# Redesigning a two-helix face against a Hymenobacter lipocalin-like protein

The target is a lipocalin-like domain-containing protein from Hymenobacter.

Target sequence: MTDLTSLYDVNLPALAATQLLGPWRIVQLRAAPAAEPLWGEATHLHLDADTLRLQSNDSPPLSGTWHLQRHAQLGQPFLVLHLPDGSAQALITRLRRSPDGSVRQMVLYFQSGLELQLTHP

Starting binder, 65 residues: LKIILKIIKKEFKKTIKYLKEERKKKKEEGESEEVVEEINEMIEKVLRFFYDLFWIYEQIVKALQ

Folding the sequences together gives this model.
Amino acid sequence: MTDLTSLYDVNLPALAATQLLGPWRIVQLRAAPAAEPLWGEATHLHLDADTLRLQSNDSPPLSGTWHLQRHAQLGQPFLVLHLPDGSAQALITRLRRSPDGSVRQMVLYFQSGLELQLTHP
Amino acid sequence: LKIILKIIKKEFKKTIKYLKEERKKKKEEGESEEVVEEINEMIEKVLRFFYDLFWIYEQIVKALQ
Repeated sequence: MTDLTSLYDVNLPALAATQLLGPWRIVQLRAAPAAEPLWGEATHLHLDADTLRLQSNDSPPLSGTWHLQRHAQLGQPFLVLHLPDGSAQALITRLRRSPDGSVRQMVLYFQSGLELQLTHP
Repeated sequence: LKIILKIIKKEFKKTIKYLKEERKKKKEEGESEEVVEEINEMIEKVLRFFYDLFWIYEQIVKALQ
């Protein structure tokens, strides 16, 4: 993906869920010691108002729900994801966007230690 | 255990506040985007570190129950 020179950081404590909507392409995955197989094959995460769709290379897409929550101790937003095989939680550690919102980048850090870097489009 | 949680929360808040204030100061001084980006990366690392610490703390509390 081409490097983007005009991205600015979104203020995470004031993040609204509408800022996360749309398709997200998973561009980098850093595995933790207890890596999750589901996310290792994932290519896209599609977020709609309260539904999500996880697209993978060699597996049928999965559907589920999501919501934004604030961490009680950190005061930072994290995602709660509900999928057929169970739930996952991921801290949003960074969100960047272009001035017109046409390009966005997000970093998710899962409780397992898995880190995903995602870009829109 | 409550005292440990209070210490972790205090250190987290102090560290994040310091880094956000340094980021603001560097932007106001007209520092390069590279300097500001380094601070943003430090904030990311601090968030991950304390997220892990709070998770570990919660697991210890559960195990003692």

Every structure and every outcome below is computed, not measured: the effects are read from predicted models of the complex and judged at the interface.

## 1. K10R/W55L

The first candidate changes two binder residues. K10, on helix 1, has no lasting contact with the target. W55, toward the end of helix 2, lies against the target's Q111. Does a smaller, purely nonpolar side chain at 55 serve better, alongside arginine at 10?

Prediction: a predicted gain, so both substitutions join the incumbent. L55 still rests on Q111, and R10 still touches nothing consistently. The contacts don't explain the improvement, and the pair can't be separated.

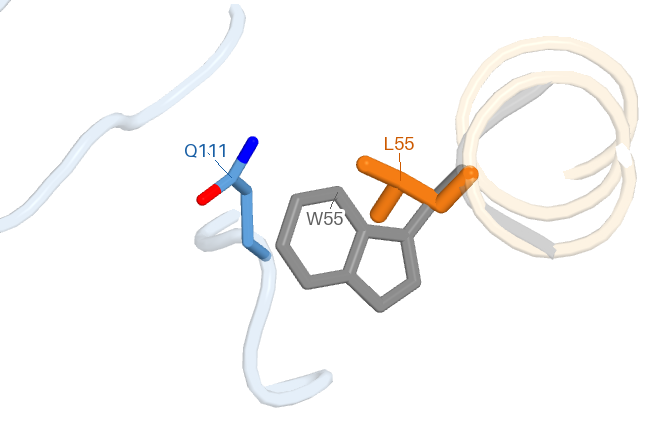
Close-up of W55L, with the old side chain in gray, the new one in orange and the target's Q111 in blue. Dashes in these pictures mark polar contacts in a single prediction; the text goes by what most predictions agree on, which may be fewer bonds.

## 2. L5E/F12W

Both positions are on helix 1. In the incumbent, L5 sits against the target's Q73 and F12 covers L74. Can an acid at 5 and a larger aromatic ring at 12 improve this edge?

Prediction: no real change, and the incumbent stays. E5 hydrogen-bonds to Q73, while W12 keeps L74, adds Q76 and bonds to the backbone of L74. Extra polar contacts don't guarantee a better score, perhaps because burying polar groups has its own cost.

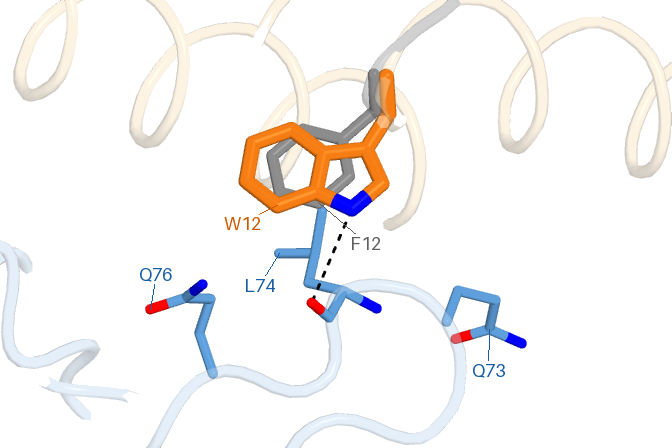
Close-up of F12W beside the target's Q73, L74 and Q76.

## 3. F12I/E37T

F12 again covers the target's L74. E37, early in helix 2, forms a salt bridge with the target's R94. What happens when the ring becomes a branched aliphatic and the acid becomes a neutral threonine?

Prediction: a large predicted loss, so neither substitution is kept. The model no longer places the interface with confidence, so new contacts can't be read. Threonine has no charge to offer R94, which may contribute, but the two changes are not separated.

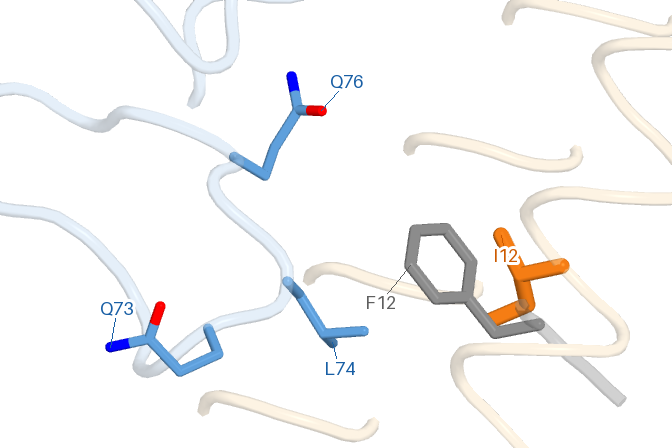
Close-up of F12I beside the target's Q73, L74 and Q76.

## 4. E44M

E44 is near the middle of helix 2. It forms a salt bridge with the target's R94 but also sits close to the target's E115, a like charge. Is a flexible nonpolar side chain a fair exchange for that salt bridge?

Prediction: a predicted gain, and M44 enters the incumbent. It touches T93, R94 and V107 on the target. As a single substitution, it earns the credit itself. Relief from the repulsion with E115 probably outweighs the lost salt bridge.

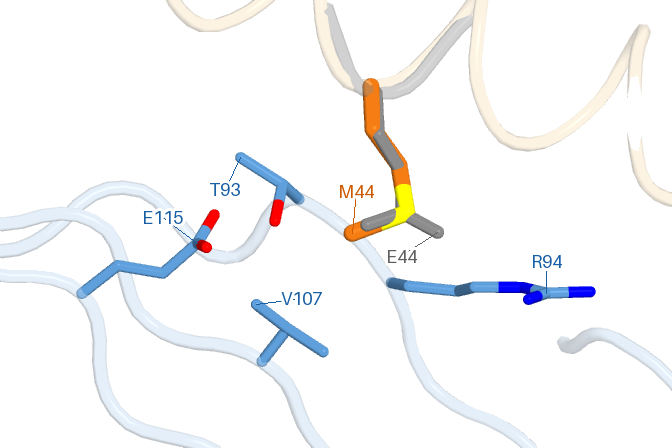
Close-up of E44M beside the target's T93, R94, V107 and E115.

## 5. R48Q/E58L

R48, one helical turn after M44, lies against the target's Y109 and forms a salt bridge with E115, despite having R30 nearby. E58, farther along helix 2, has no lasting contact. Can a neutral amide replace the arginine while leucine replaces E58?

Prediction: a large predicted loss; the incumbent is unchanged. The interface is no longer confidently placed. Glutamine can't form a salt bridge with E115, a likely part of the problem, though E58L may share the blame.

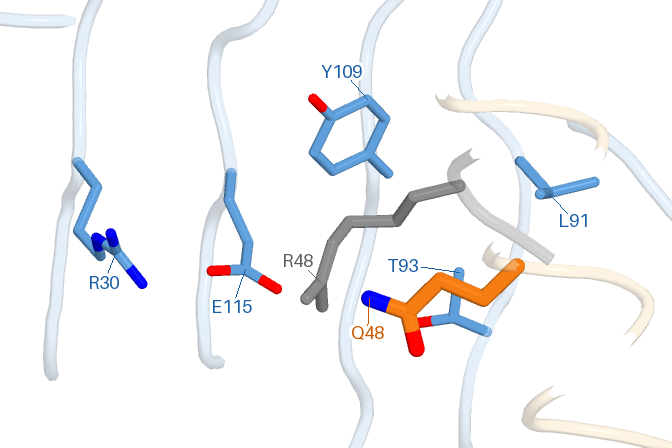
Close-up of R48Q beside the target's R30, L91, T93, Y109 and E115.

## 6. E37D

Here E37 changes alone. It pairs with the target's R94 while lying near D9, another acid. Aspartate keeps the charge on a shorter side chain. Is the charge enough?

Prediction: a predicted loss, so E37 stays. Yet D37 forms salt bridges with both R94 and R96, and its neighbors N40 and E41 gain contacts with D9 and R94. The contact pattern doesn't explain the decline; it only shows that more salt bridges need not mean a better candidate.

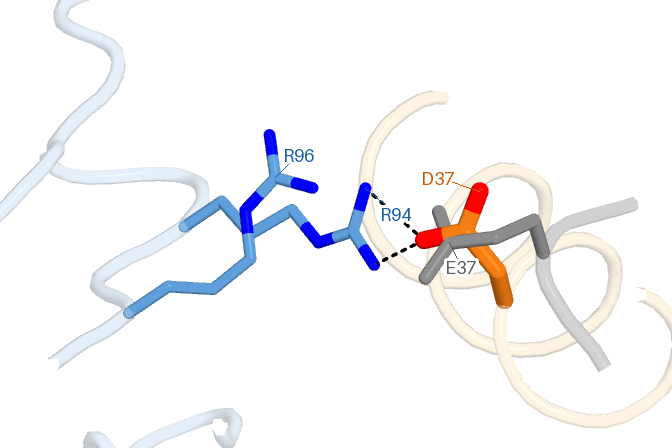
Close-up of E37D beside the target's R94 and R96.

## 7. K9N/F12L

K9 and F12 are neighbors on the target-facing side of helix 1, with K9 against Q73 and F12 against L74. Would a shorter polar residue and an aliphatic one hold the same ground?

Prediction: a predicted loss, and both originals remain. N9 still meets Q73 and L12 still meets L74, so the contact partners survive. Losing the aromatic ring at 12 may matter, but K9N clouds the reading.

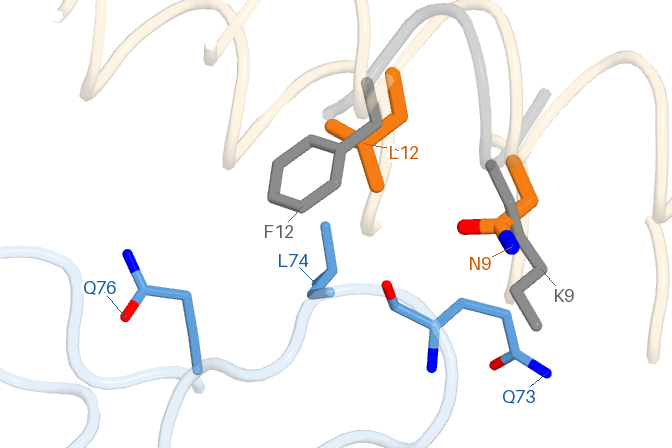
Close-up of F12L and K9N beside the target's Q73, L74 and Q76.

## 8. R48P/L55A

R48 links the target's Y109 and E115, while L55 covers Q111. This candidate puts proline at 48, in the middle of helix 2, and a small alanine at 55. Can the helix face tolerate both?

Prediction: a large predicted loss; neither is carried forward. P48 touches T93 and Y109 but has no salt bridge, and A55 loses Q111. Y51 also lets go of Y109. Proline disfavors the middle of a helix, a plausible cause, though the effects of the two changes remain mixed.

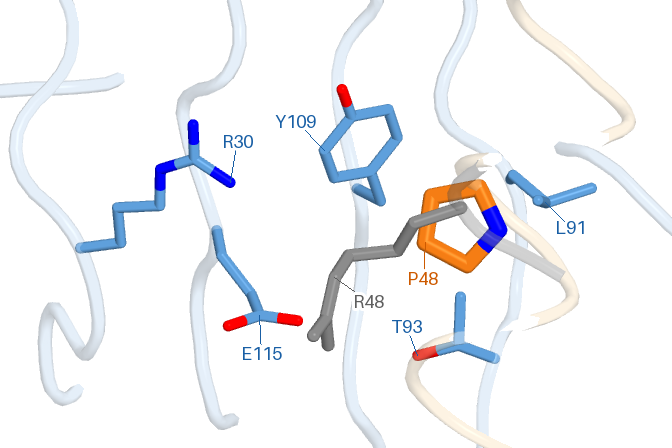
Close-up of R48P beside the target's R30, L91, T93, Y109 and E115.

## 9. K9R/F12Y

The same helix 1 pair returns. K9 rests on the target's Q73, and F12 on L74. Arginine preserves the positive charge, and tyrosine preserves the ring while adding a hydroxyl. Do these closer relatives help?

Prediction: a predicted gain, and both become part of the incumbent. R9 now hydrogen-bonds to Q73, and Y12 bonds to the backbone of L74 while still covering that residue. Added polar contacts without loss of charge or ring probably help, but the pair shares the credit.

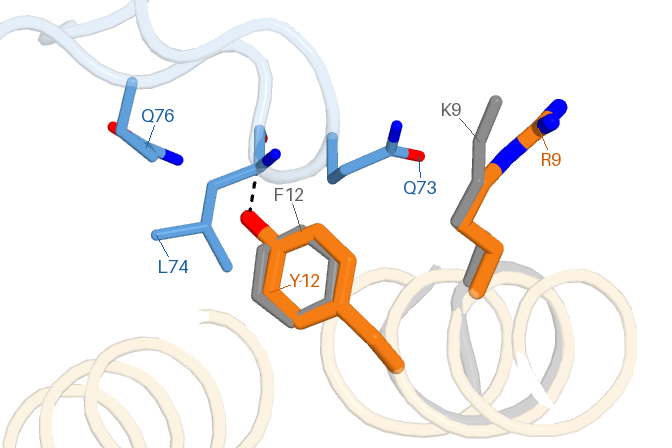
Close-up of F12Y and K9R beside the target's Q73, L74 and Q76.

## 10. L55S

L55 lies over the target's Q111 near the end of helix 2. Serine is smaller and polar. Does this position need leucine's nonpolar bulk?

Prediction: a predicted loss, so L55 stays. S55 makes only a glancing contact with Q111. With no other substitution present, the likely reason is the lost nonpolar surface.

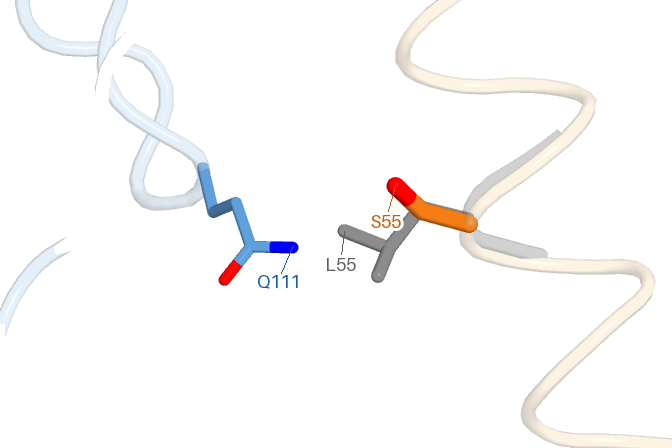
Close-up of L55S beside the target's Q111.

## 11. Y51S

Y51, in the latter half of helix 2, touches five target residues: H71, L74, L91, Y109 and Q111. What remains if its ring is replaced by serine's small hydroxyl group?

Prediction: a large predicted loss, and Y51 is retained. S51 only grazes L74 and L91. This single change suggests that the broad aromatic surface matters greatly here.

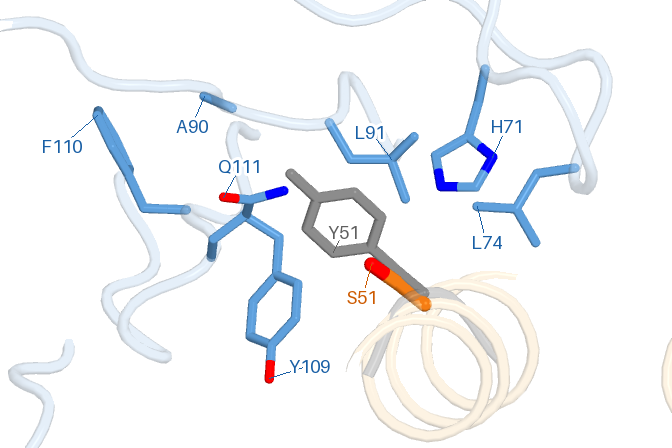
Close-up of Y51S beside the target's H71, L74, A90, L91, Y109, F110 and Q111.

## 12. L47F/F54Y

Both residues are on helix 2. L47 contacts the target's Q76 and T93; F54 covers H71, Q73 and L74. Is there room for a ring at 47 and a hydroxyl at 54?

Prediction: a large predicted loss; the incumbent holds. F47 keeps both its partners, while Y54 keeps H71 and Q73 but loses L74. The added polarity at 54 may suit nonpolar L74 poorly, yet F47's bulk could be equally responsible.

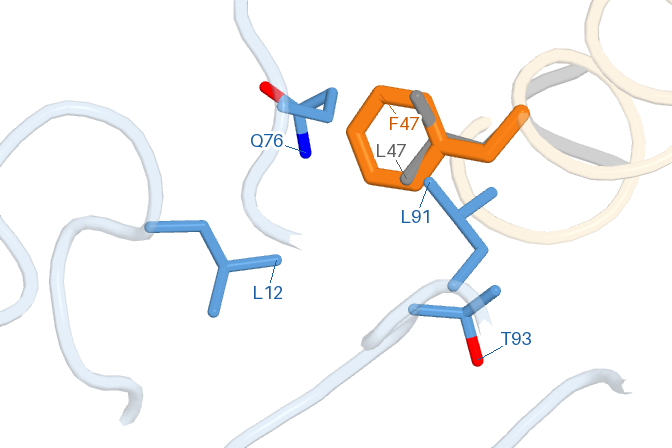
Close-up of L47F beside the target's L12, Q76, L91 and T93.

## 13. K13S/E37D

E37D comes back, now with K13S. K13, on helix 1, has no lasting target contact; E37 still pairs with R94 near D9. Does the shorter acid fare differently in this incumbent?

Prediction: a predicted loss, and neither is adopted. D37 again bridges R94 and R96, and N40 gains a hydrogen bond to D9, but L5 loses Q73. That lost contact may contribute; K13S's own effect is unknown.

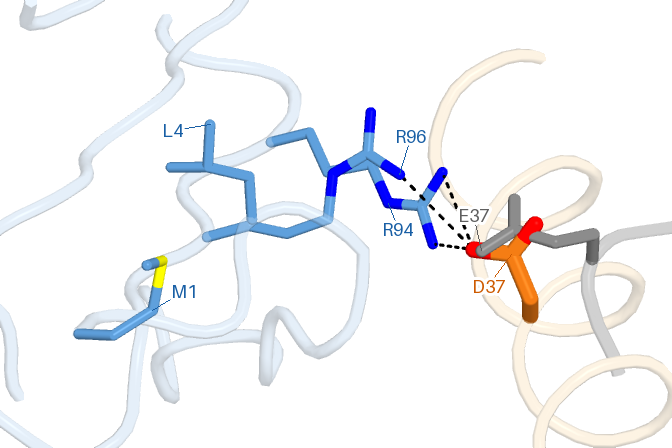
Close-up of E37D beside the target's M1, L4, R94 and R96.

## 14. K20E/Y51W

K20, late in helix 1, brushes the target's Q76. Y51 spans H71, L74, L91, Y109 and Q111. Does a larger ring at 51 help when the charge at 20 is reversed?

Prediction: essentially no change, so the incumbent stays. W51 keeps all five partners and adds F78, Q89 and A90, while E20 has no lasting contact. Tryptophan appears tolerated, but its wider reach brings no net benefit in this pairing.

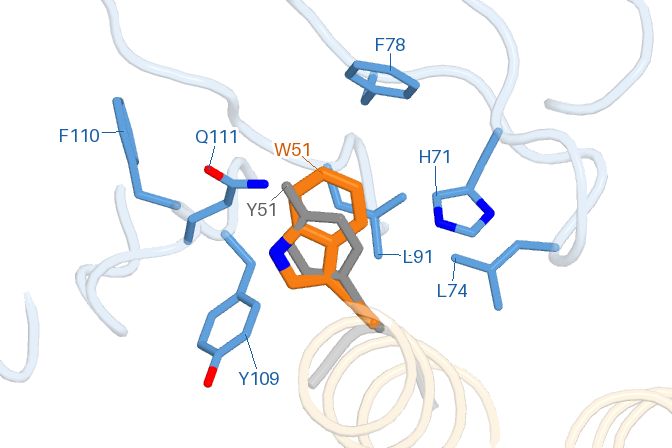
Close-up of Y51W beside the target's H71, L74, F78, L91, Y109, F110 and Q111.

## 15. L47K

L47 rests against the target's Q76 and T93 in the middle of helix 2. Lysine is long enough to reach out, but carries a charge. Can it take leucine's place?

Prediction: a large predicted loss, and L47 remains. K47 hydrogen-bonds to Q76 but gives up T93, and Y12 loses its bond to the backbone of L74. One new hydrogen bond probably can't repay the cost of burying a charge.

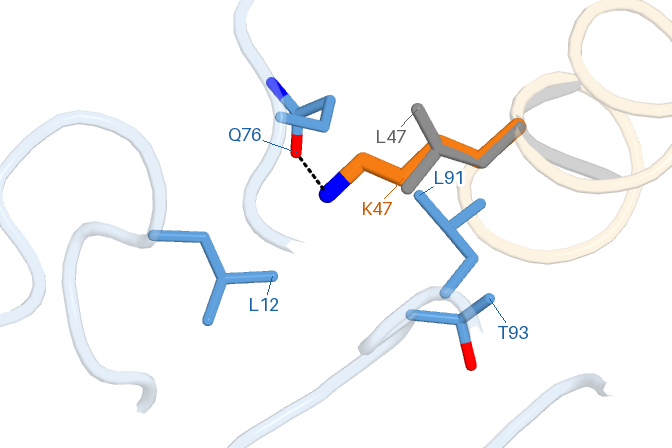
Close-up of L47K beside the target's L12, Q76, L91 and T93.

## 16. Y51V/F54W

These neighbors on helix 2 share the target's H71 and L74; Y51 also reaches L91, Y109 and Q111, and F54 reaches Q73. Can a larger ring at 54 accompany a small aliphatic at 51?

Prediction: a large predicted loss, with both originals kept. The interface can't be placed confidently. Losing the ring at 51 is a likely contributor, but F54W is not tested alone.

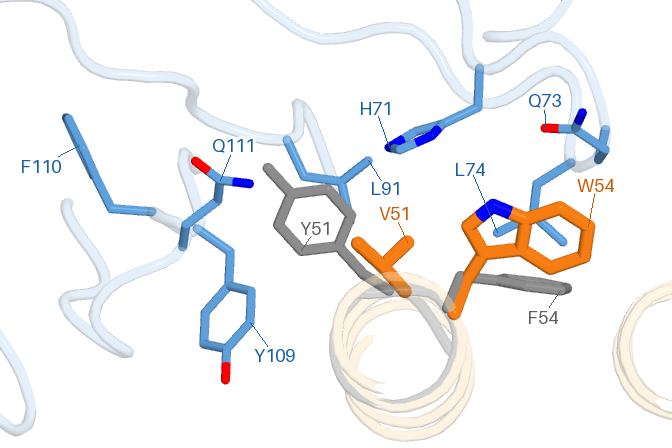
Close-up of Y51V and F54W beside the target's H71, Q73, L74, L91, Y109, F110 and Q111.

## 17. L5Q/E41R

L5, near the start of helix 1, lies against the target's Q73. E41, on helix 2, has no lasting contact. Would an amide at 5 suit Q73 better, with the charge at 41 reversed?

Prediction: a predicted loss, so neither is accepted. Q5 still meets Q73, and Y12 gains a hydrogen bond to Q76, but R9 loses its bond to Q73. That loss may matter; the pair leaves the cause open.

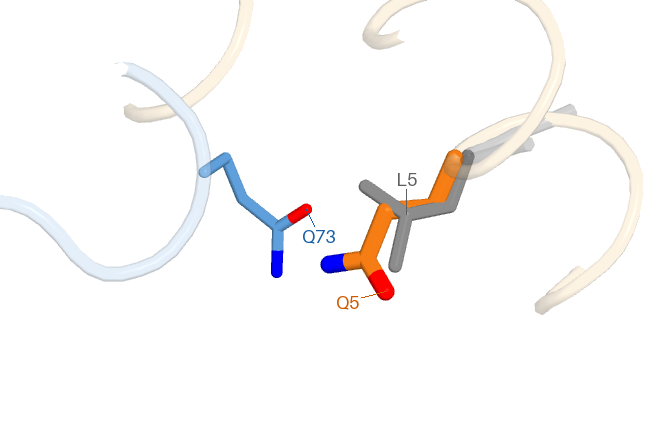
Close-up of L5Q beside the target's Q73.

## The best design

The final incumbent carries K9R, K10R, F12Y, E44M and W55L, together a large predicted gain over the start.

Final binder: LKIILKIIRREYKKTIKYLKEERKKKKEEGESEEVVEEINEMIMKVLRFFYDLFLIYEQIVKALQ

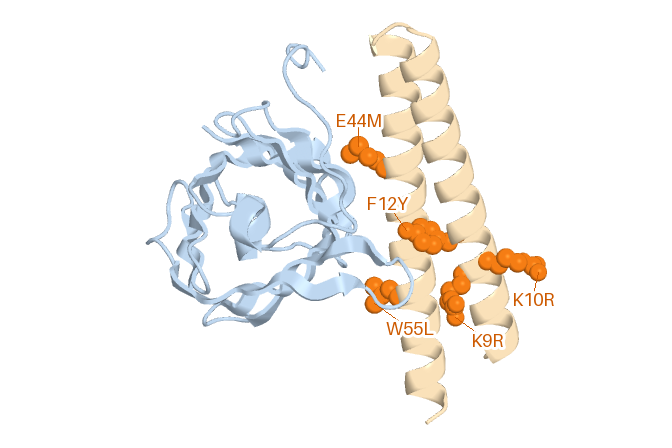
The whole final complex, with the target in pale blue, the binder in pale orange and the side chains that differ from the start as orange spheres.

## What this target wants from a binder

The predictions favor a broad aromatic at 51, spanning the target's H71, L74, L91, Y109 and Q111. Tyrosine serves well, tryptophan seems tolerated, and serine is costly. Around it, they favor leucine at 47, methionine at 44 and leucine at 55. Lysine at 47 and serine at 55 both lose ground when tested alone. F54 is best left in place, though its substitutes were only tried in pairs.

On helix 1, an aromatic at 12 suits L74 better than the aliphatics tried, with tyrosine in the best design. Arginine at 9 complements Q73. Partner substitutions leave some doubt about both.

Charge needs careful placement. The predictions favor glutamate at 37 facing R94, and not the shorter aspartate. They also favor keeping R48 near E115, though both its replacements came with other changes. An acid at 44, close to E115, is better avoided. Above all, a new hydrogen bond or salt bridge is not proof of progress: several candidates gain one and still fall behind.